# Fitting a helical minibinder to an ArsR family regulator

The surface covered on this target, an ArsR family transcriptional regulator from Comamonadaceae, is mostly helical, with hydrophobic side chains set among polar and charged ones. A 78-residue minibinder lies across it with a leading loop and two helices.

Target sequence: MTSPRETAAAACIDALDSAFFKALSEPARVAILRVLVLQGRADVGSIAEQVPQDRSVVARHLQVLERARILRSETEGRHTFYAIDGDGVLEQMKALTTLLQTLQPLCCPR

Starting binder: DEEEEEEFSLFDFKLLFREEGAEIRRIFDKIINKLIELFEEAIENGDEEKAEEYRELVELAEYAKSKFDNIMDNVLKQ

Here is the predicted structure of the unmutated complex.
């Protein structure tokens, strides 16, 4: 027996389990994001010099962040450079806002 | 010819999460408050089935908001 309100609550929880929000829940990945915010763009080696994790751990975090559409990457020669995908981040934050706005009338009838 | 790439600054990053996060929190609070009202109404009416349903929804909505708040705190922390 599932009411519209139960469906709405489940949808909110599912949205917060998305790749985007899961990626942001790990402090090690947020530390990497901070490096990129300050530098603009960087490769794996440059980031690893500025965080406690070694290069292989940093590379895995960057892949998670890219798959989550928080970062974009560009290959120049033998190096892959990462930068924050600002439009992607904004779009995904607004998606949650829109979801909640859509669900609010279902929860809160006049 | 414009270099399309403008850097996404620290200010823009923090502003984005602060402003959008505040809007999301406001909507969460509205939803939670209304669910609590519906719960209290069900209690007053003696409707045990609805009261239990609304109690569960309040718990789920509060869990979702708490999870969101933790993520935002993580992102905005120095």
């Amino acid at each position: 027996m599932t009411s519209p309100r139960e469906t709405a609550a489940a949808a909110c929880i599912d949205a917060l389990d998305s790749a985007f929000f899961k990626a942001l829940s790990e402090p090690a990945r947020v530390a990497i994001l901070r490096v990129l915010v300050l530098q603009g763009r960087a490769d794996v080696g440059s980031i690893a010099e500025q965080v406690p994790q070694d290069r292989s751990v940093v590379a895995r975090h960057l892949q998670v962040l890219e798959r989550a559409r928080i970062l974009r990457s560009e290959t120049e020669g033998r190096h892959t450079f990462y930068a924050i995908d600002g439009d992607g981040v904004l779009e995904q934050m607004k998606a949650l806002t829109t979801l909640l706005q859509t669900l609010q009338p279902l929860c809160c009838p006049r | 010819d414009e270099e399309e790439e403008e850097e996404f600054s620290l200010f823009d990053f923090k502003l984005l999460f602060r402003e959008e996060g505040a809007e999301i929190r406001r909507i969460f609070d509205k939803i939670i408050n209304k669910l609590i009202e519906l719960f209290e109404e069900a209690i007053e009416n003696g409707d045990e089935e609805k009261a239990e349903e609304y109690r569960e929804l309040v718990e789920l909505a509060e869990y979702a908001k708490s999870k969101f708040d933790n993520i935002m705190d993580n992102v905005l922390k120095q």

All structures and binding effects described here are computed, not measured in a laboratory. Each mutant is made from the incumbent, the best design so far, and replaces it only if predicted to bind better. Residues belong to the binder unless labelled as the target's.

## The helical faces and the loop

Per the model, Y54H+F68L probably lowers affinity sharply. In the incumbent, F68 on helix 2 rests against target L16, F21 and L96, while Y54 only grazes target R5. The mutant cannot be placed reliably, so its contacts are unknown. Losing the large ring is a plausible cause, although Y54H may contribute.

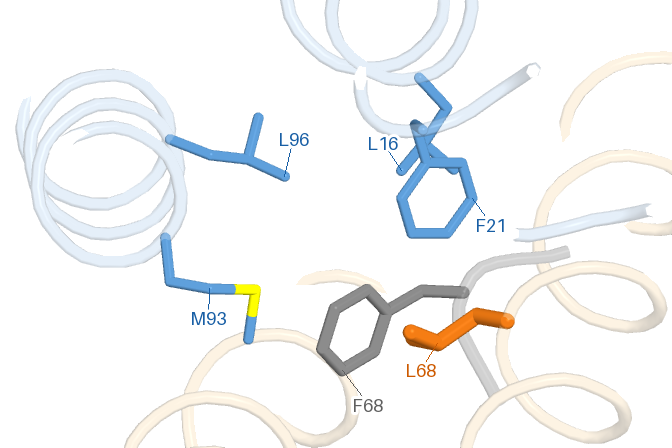
F68L is shown with the old side chain in gray, the new in orange, and target L16, F21, M93 and L96 in blue. The close-ups each come from a single predicted structure, whose polar contacts are dashed; the text goes by what most predictions agree on, which may be fewer bonds.

I27L against the incumbent is a tie in predicted binding. On helix 1, leucine keeps isoleucine's contacts with target L100 and Q101 and adds target T97, so either shape appears to fit.

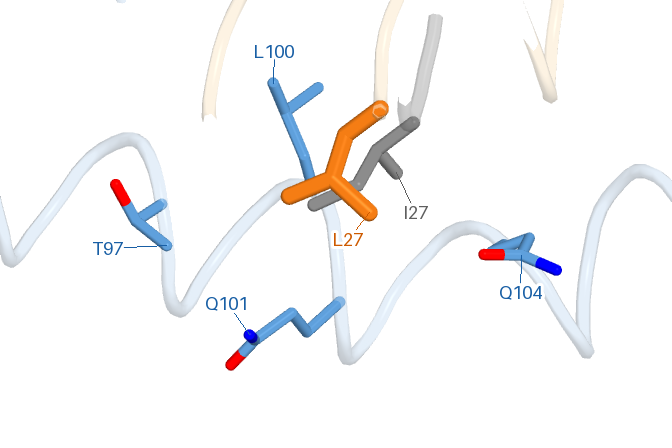
I27L is shown with target T97, L100, Q101 and Q104.

For S9T+Y63L, computed affinity declines. Y63 on helix 2 lies against target I13, a contact leucine fails to keep, and nearby K67 leaves target L16. In the loop, threonine loses serine's faint touch on target V37. The missing ring seems the likelier cause.

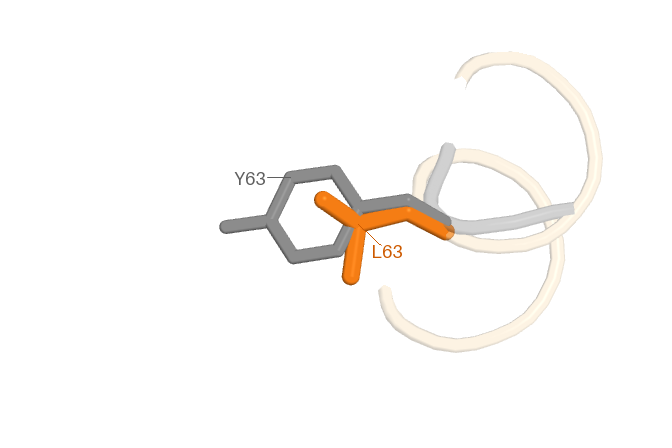
Y63L is shown with the old binder laid onto the new pose.

With F8Y+I71L, the binder is expected to engage the target less readily. Loop residue F8 covers target I84 and G86, whereas tyrosine only skims target G86 and D87. On helix 2, position 71 keeps target F21 but loses target L24. F13 gains contacts while L10 and M72 lose theirs, suggesting that even conservative substitutions can rearrange the packing.

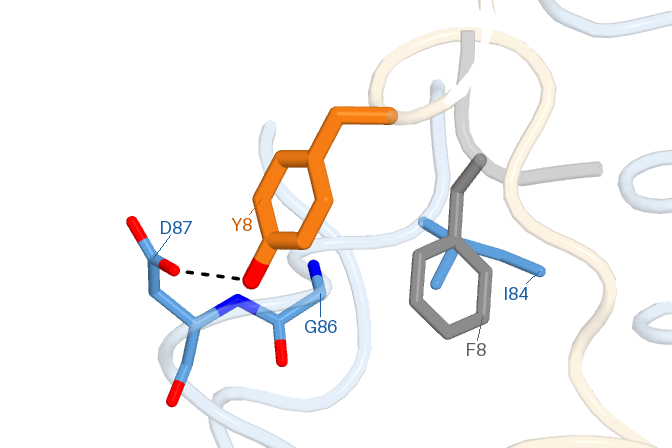
F8Y is shown with target I84, G86 and D87.

The model suggests that F8W+F28E lowers affinity. Tryptophan trades target I84 for target L90, and glutamate on helix 1 meets target L16 instead of target L100. K67, F68 and M72 also lose contacts. A carboxylate among leucines is probably costly, but its effect is not isolated.

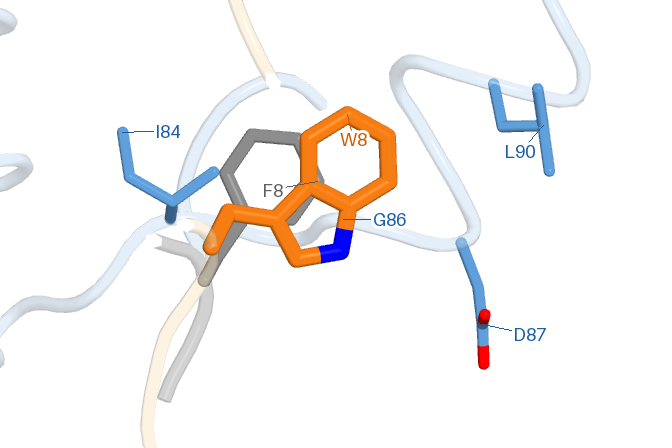
F8W is shown with target I84, G86, D87 and L90.

Comparing F28K+K30R with the incumbent gives the incumbent a large predicted advantage. F28 originally meets target L100, and K30 brushes target Q104 and C108. No dependable bound structure emerges for the mutant, though a charge at position 28 is again suspect.

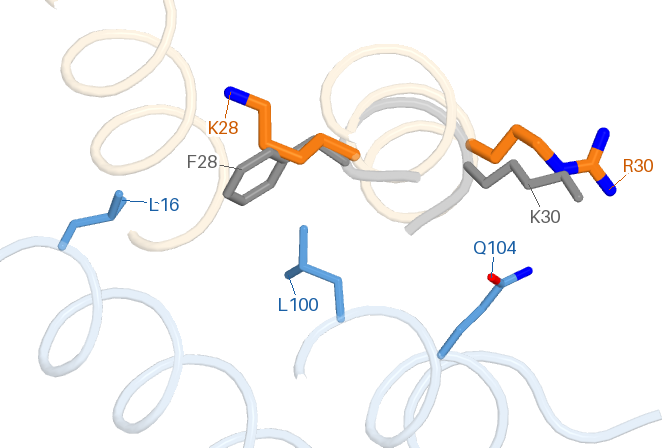
F28K+K30R is laid onto the earlier design's pose beside target L16, L100 and Q104.

## Along helix 2

For E56R+L60M, predicted affinity improves, and this mutant becomes the incumbent. E56 sits near target E6, acid beside acid, and arginine turns that repulsion into a salt bridge. The longer, flexible methionine keeps leucine's contacts with target A9 and I13 and also reaches target A10. Either substitution, or both, could supply the gain.

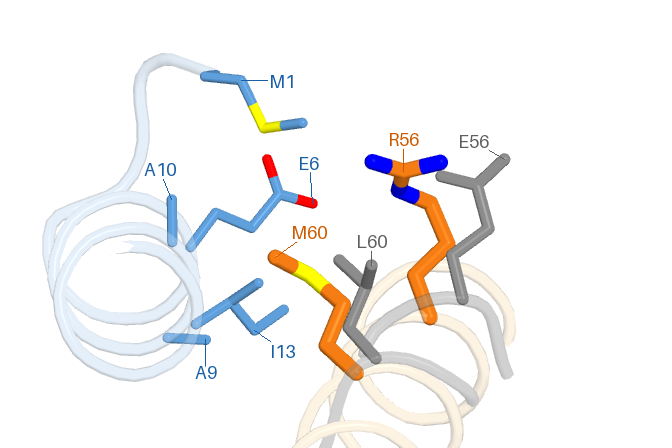
E56R+L60M is shown with target M1, E6, A9, A10 and I13.

Carrying M72A+V75L, the binder is predicted to bind far less readily. Alanine loses methionine's contact with target M93. V75 rests on target L24 and makes a backbone hydrogen bond to target R34, but leucine merely skirts target V30, L33 and R34. F13 and F17 lose contacts too, which suggests a wider loosening.

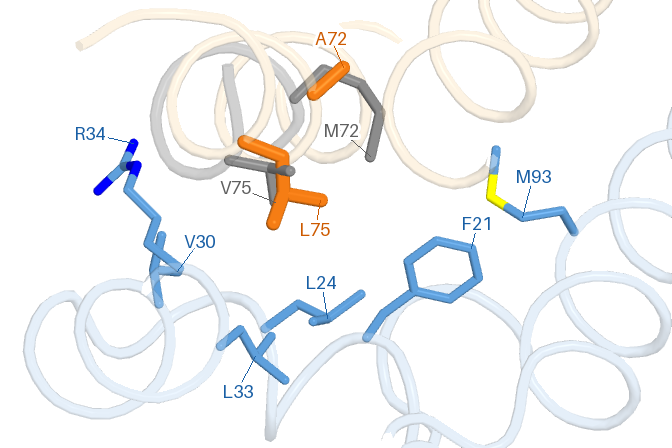
M72A+V75L is shown with target F21, L24, V30, L33, R34 and M93.

## The rim and the central patch

According to the model, E5N probably leaves affinity unchanged. Neither side chain at this loop position holds a lasting contact with the target.

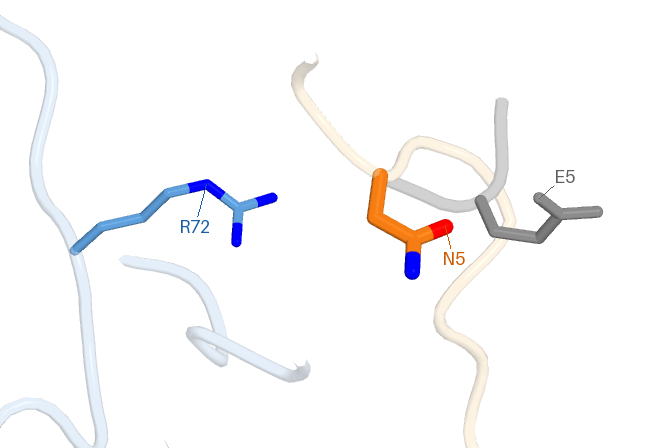
E5N is shown with target R72.

F28H+E53D versus the incumbent comes out strongly in the incumbent's favor in modelled binding. F28 now touches target C12 and L100, and histidine keeps only the latter. The shorter aspartate loses the hydrogen bond from E53 to target S3. Greater polarity at 28 and reduced reach at 53 may both matter.

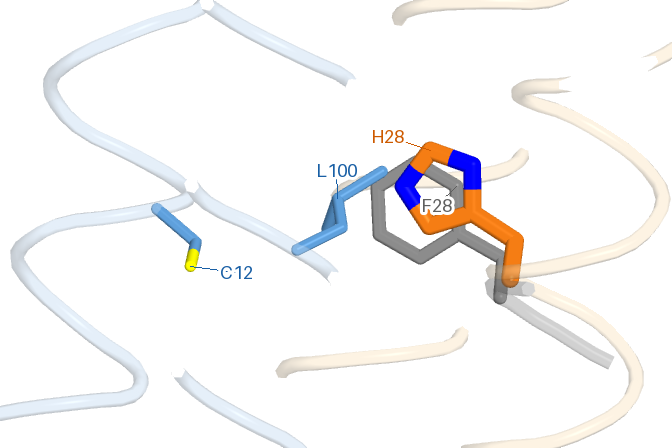
F28H is shown with target C12 and L100.

For Y63F, computed affinity holds steady. Phenylalanine lies against target I13 as tyrosine does. Taken with the earlier leucine mutant, this suggests that the ring makes the contact and the hydroxyl is dispensable.

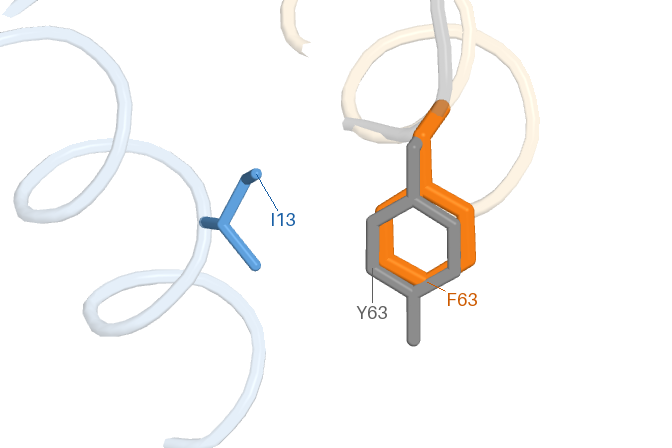
Y63F is shown with target I13.

With E7S, the binder is expected to bind as before. This loop glutamate only grazes target G40 and R41, so serine, which makes no stable contact, apparently gives up little.

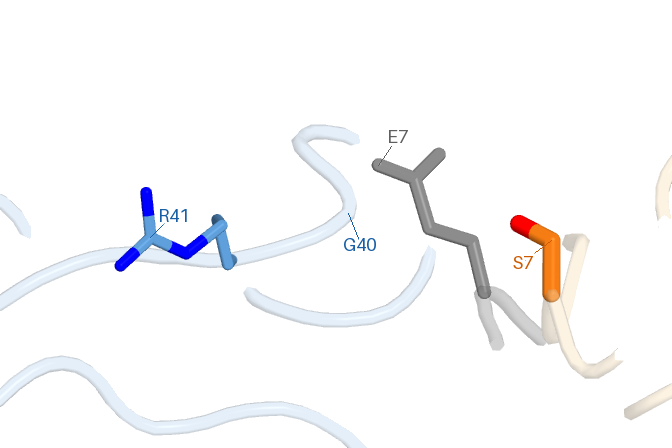
E7S is shown with target G40 and R41.

Per the model, L16H+E20Q probably reduces affinity greatly. On helix 1, the binder's L16 nestles against target V89 and L90, while histidine scarcely reaches the latter. Glutamine forms a hydrogen bond to target T97 but forfeits the salt bridge to target K94. Packing and charge pairing weaken together, so the cost cannot be apportioned.

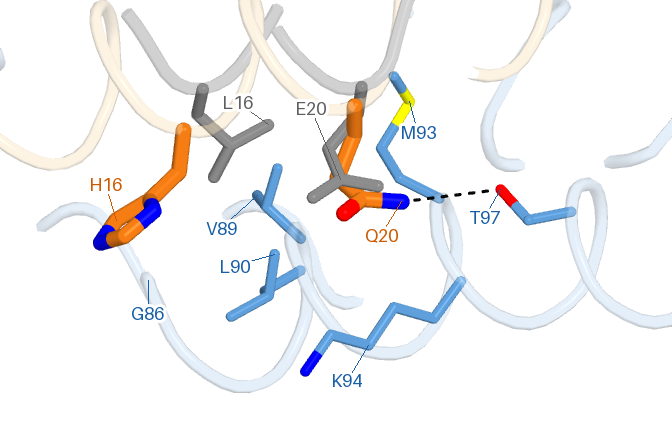
L16H+E20Q is shown with target G86, V89, L90, M93, K94 and T97.

L10E+F17L ties with the incumbent in predicted binding. Glutamate still lies against target V37 and L38, perhaps through its carbon stem. Leucine at 17 keeps target M93 but loses target L24 and V89. The contacts do not explain why that loss is tolerated.

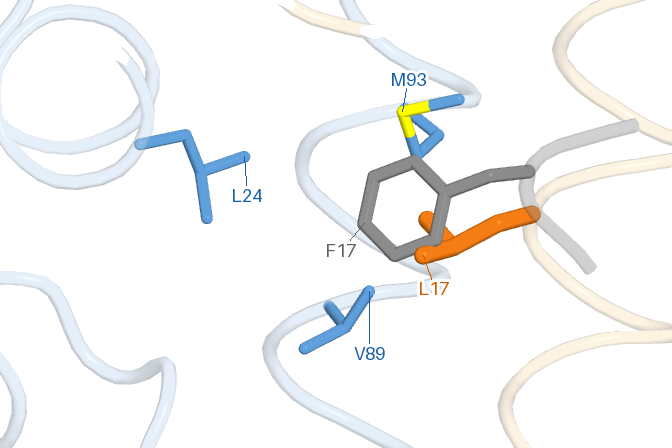
F17L is shown with target L24, V89 and M93.

## Along helix 1

For K14D, modelled affinity improves, and the substitution joins E56R+L60M in the incumbent. Lysine near the start of helix 1 places a positive charge beside target R34, whereas aspartate forms a salt bridge with it. This substitution is tested alone, so the gain is its own, most likely because attraction replaces repulsion.

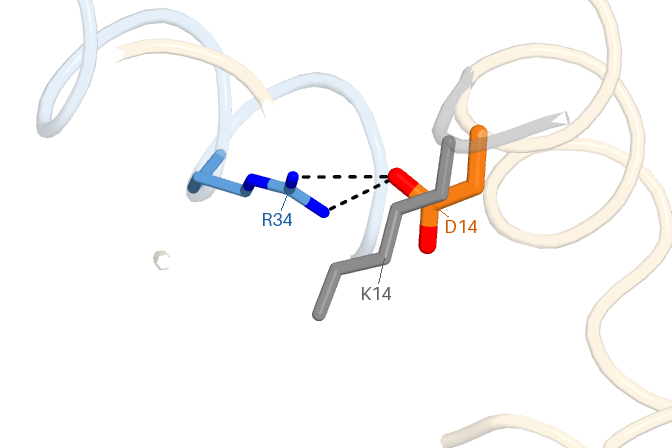
K14D is shown with target R34.

Bearing S9L+L38R, the binder is predicted to bind more readily, and both substitutions are carried forward. L38 hardly reaches target C107, but the long arginine donates a hydrogen bond to the backbone of target P109. Position 9 loses its light touch on target V37. Arginine is therefore the likelier contributor, though it is not tested alone.

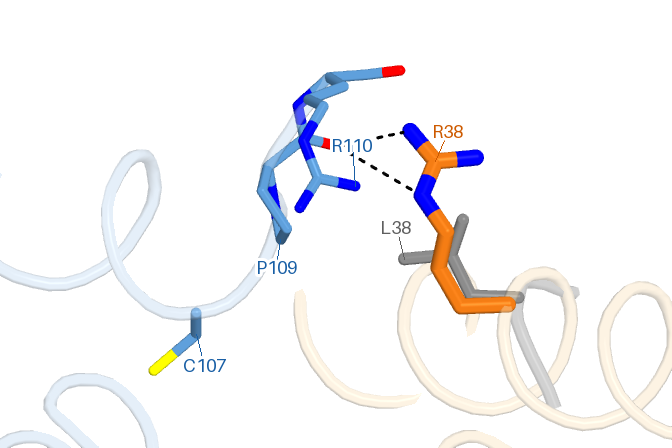
L38R is shown with target C107, P109 and R110.

The model indicates that I27L+K34G probably does not alter affinity, so the incumbent stays. Leucine again adds target T97, while glycine gives up most of lysine's contact with target C108. New contacts from I31 and N74 may offset that loss, or it may simply matter little.

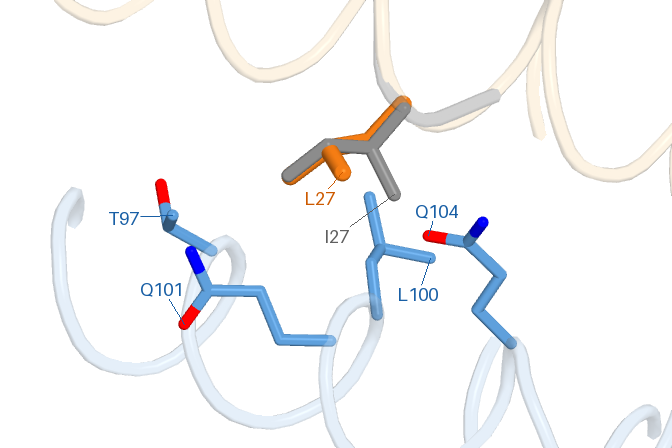
I27L is shown beside target T97, L100, Q101 and Q104.

## The whole interface

The best design is S9L+K14D+L38R+E56R+L60M. It is predicted to bind far better than the starting binder, and its interface is modelled with confidence.

Final binder: DEEEEEEFLLFDFDLLFREEGAEIRRIFDKIINKLIERFEEAIENGDEEKAEEYRRLVEMAEYAKSKFDNIMDNVLKQ

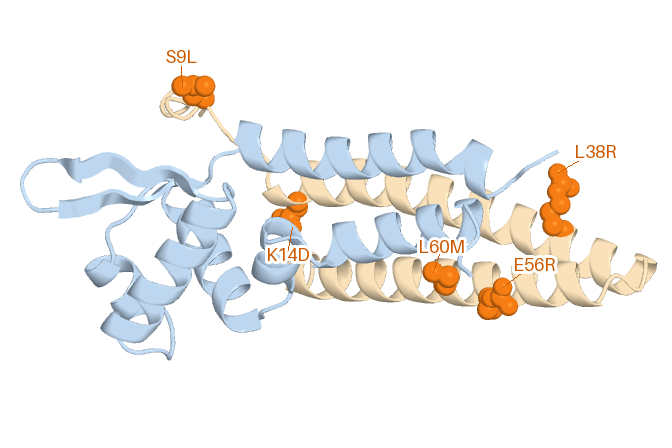
The final complex is shown with the target in pale blue, the binder in pale orange and the substituted side chains as orange spheres.

The predictions favor a preserved hydrophobic center. On helix 1, F13 covers target L33, V37 and I84, the binder's L16 meets target V89 and L90, and F28 spans target C12 and L100. On helix 2, an aromatic ring at 63 suits target I13, while F68, I71, M72 and V75 cover the patch around target F21, L24 and M93. In the loop, F11 now occupies the site on target I84 and G86 where F8 began.

Around that center, the predictions favor complementary charge and sufficient reach: acids at 14, 20 and 53 facing target R34, K94 and R5 respectively, arginine at 56 facing target E6, methionine at 60, and a long hydrogen-bond donor at 38. Positions 5, 7, 10, 17, 27 and 34 tolerate the substitutions tried.

They disfavor like charges at 14 and 56 facing their target partners, polar or charged residues at 16 and 28, smaller side chains at 63, 68 and 72, larger rings at 8, and leucine at 71 or 75. Most of these cautions come from paired substitutions, so each is a guide rather than a rule for its position.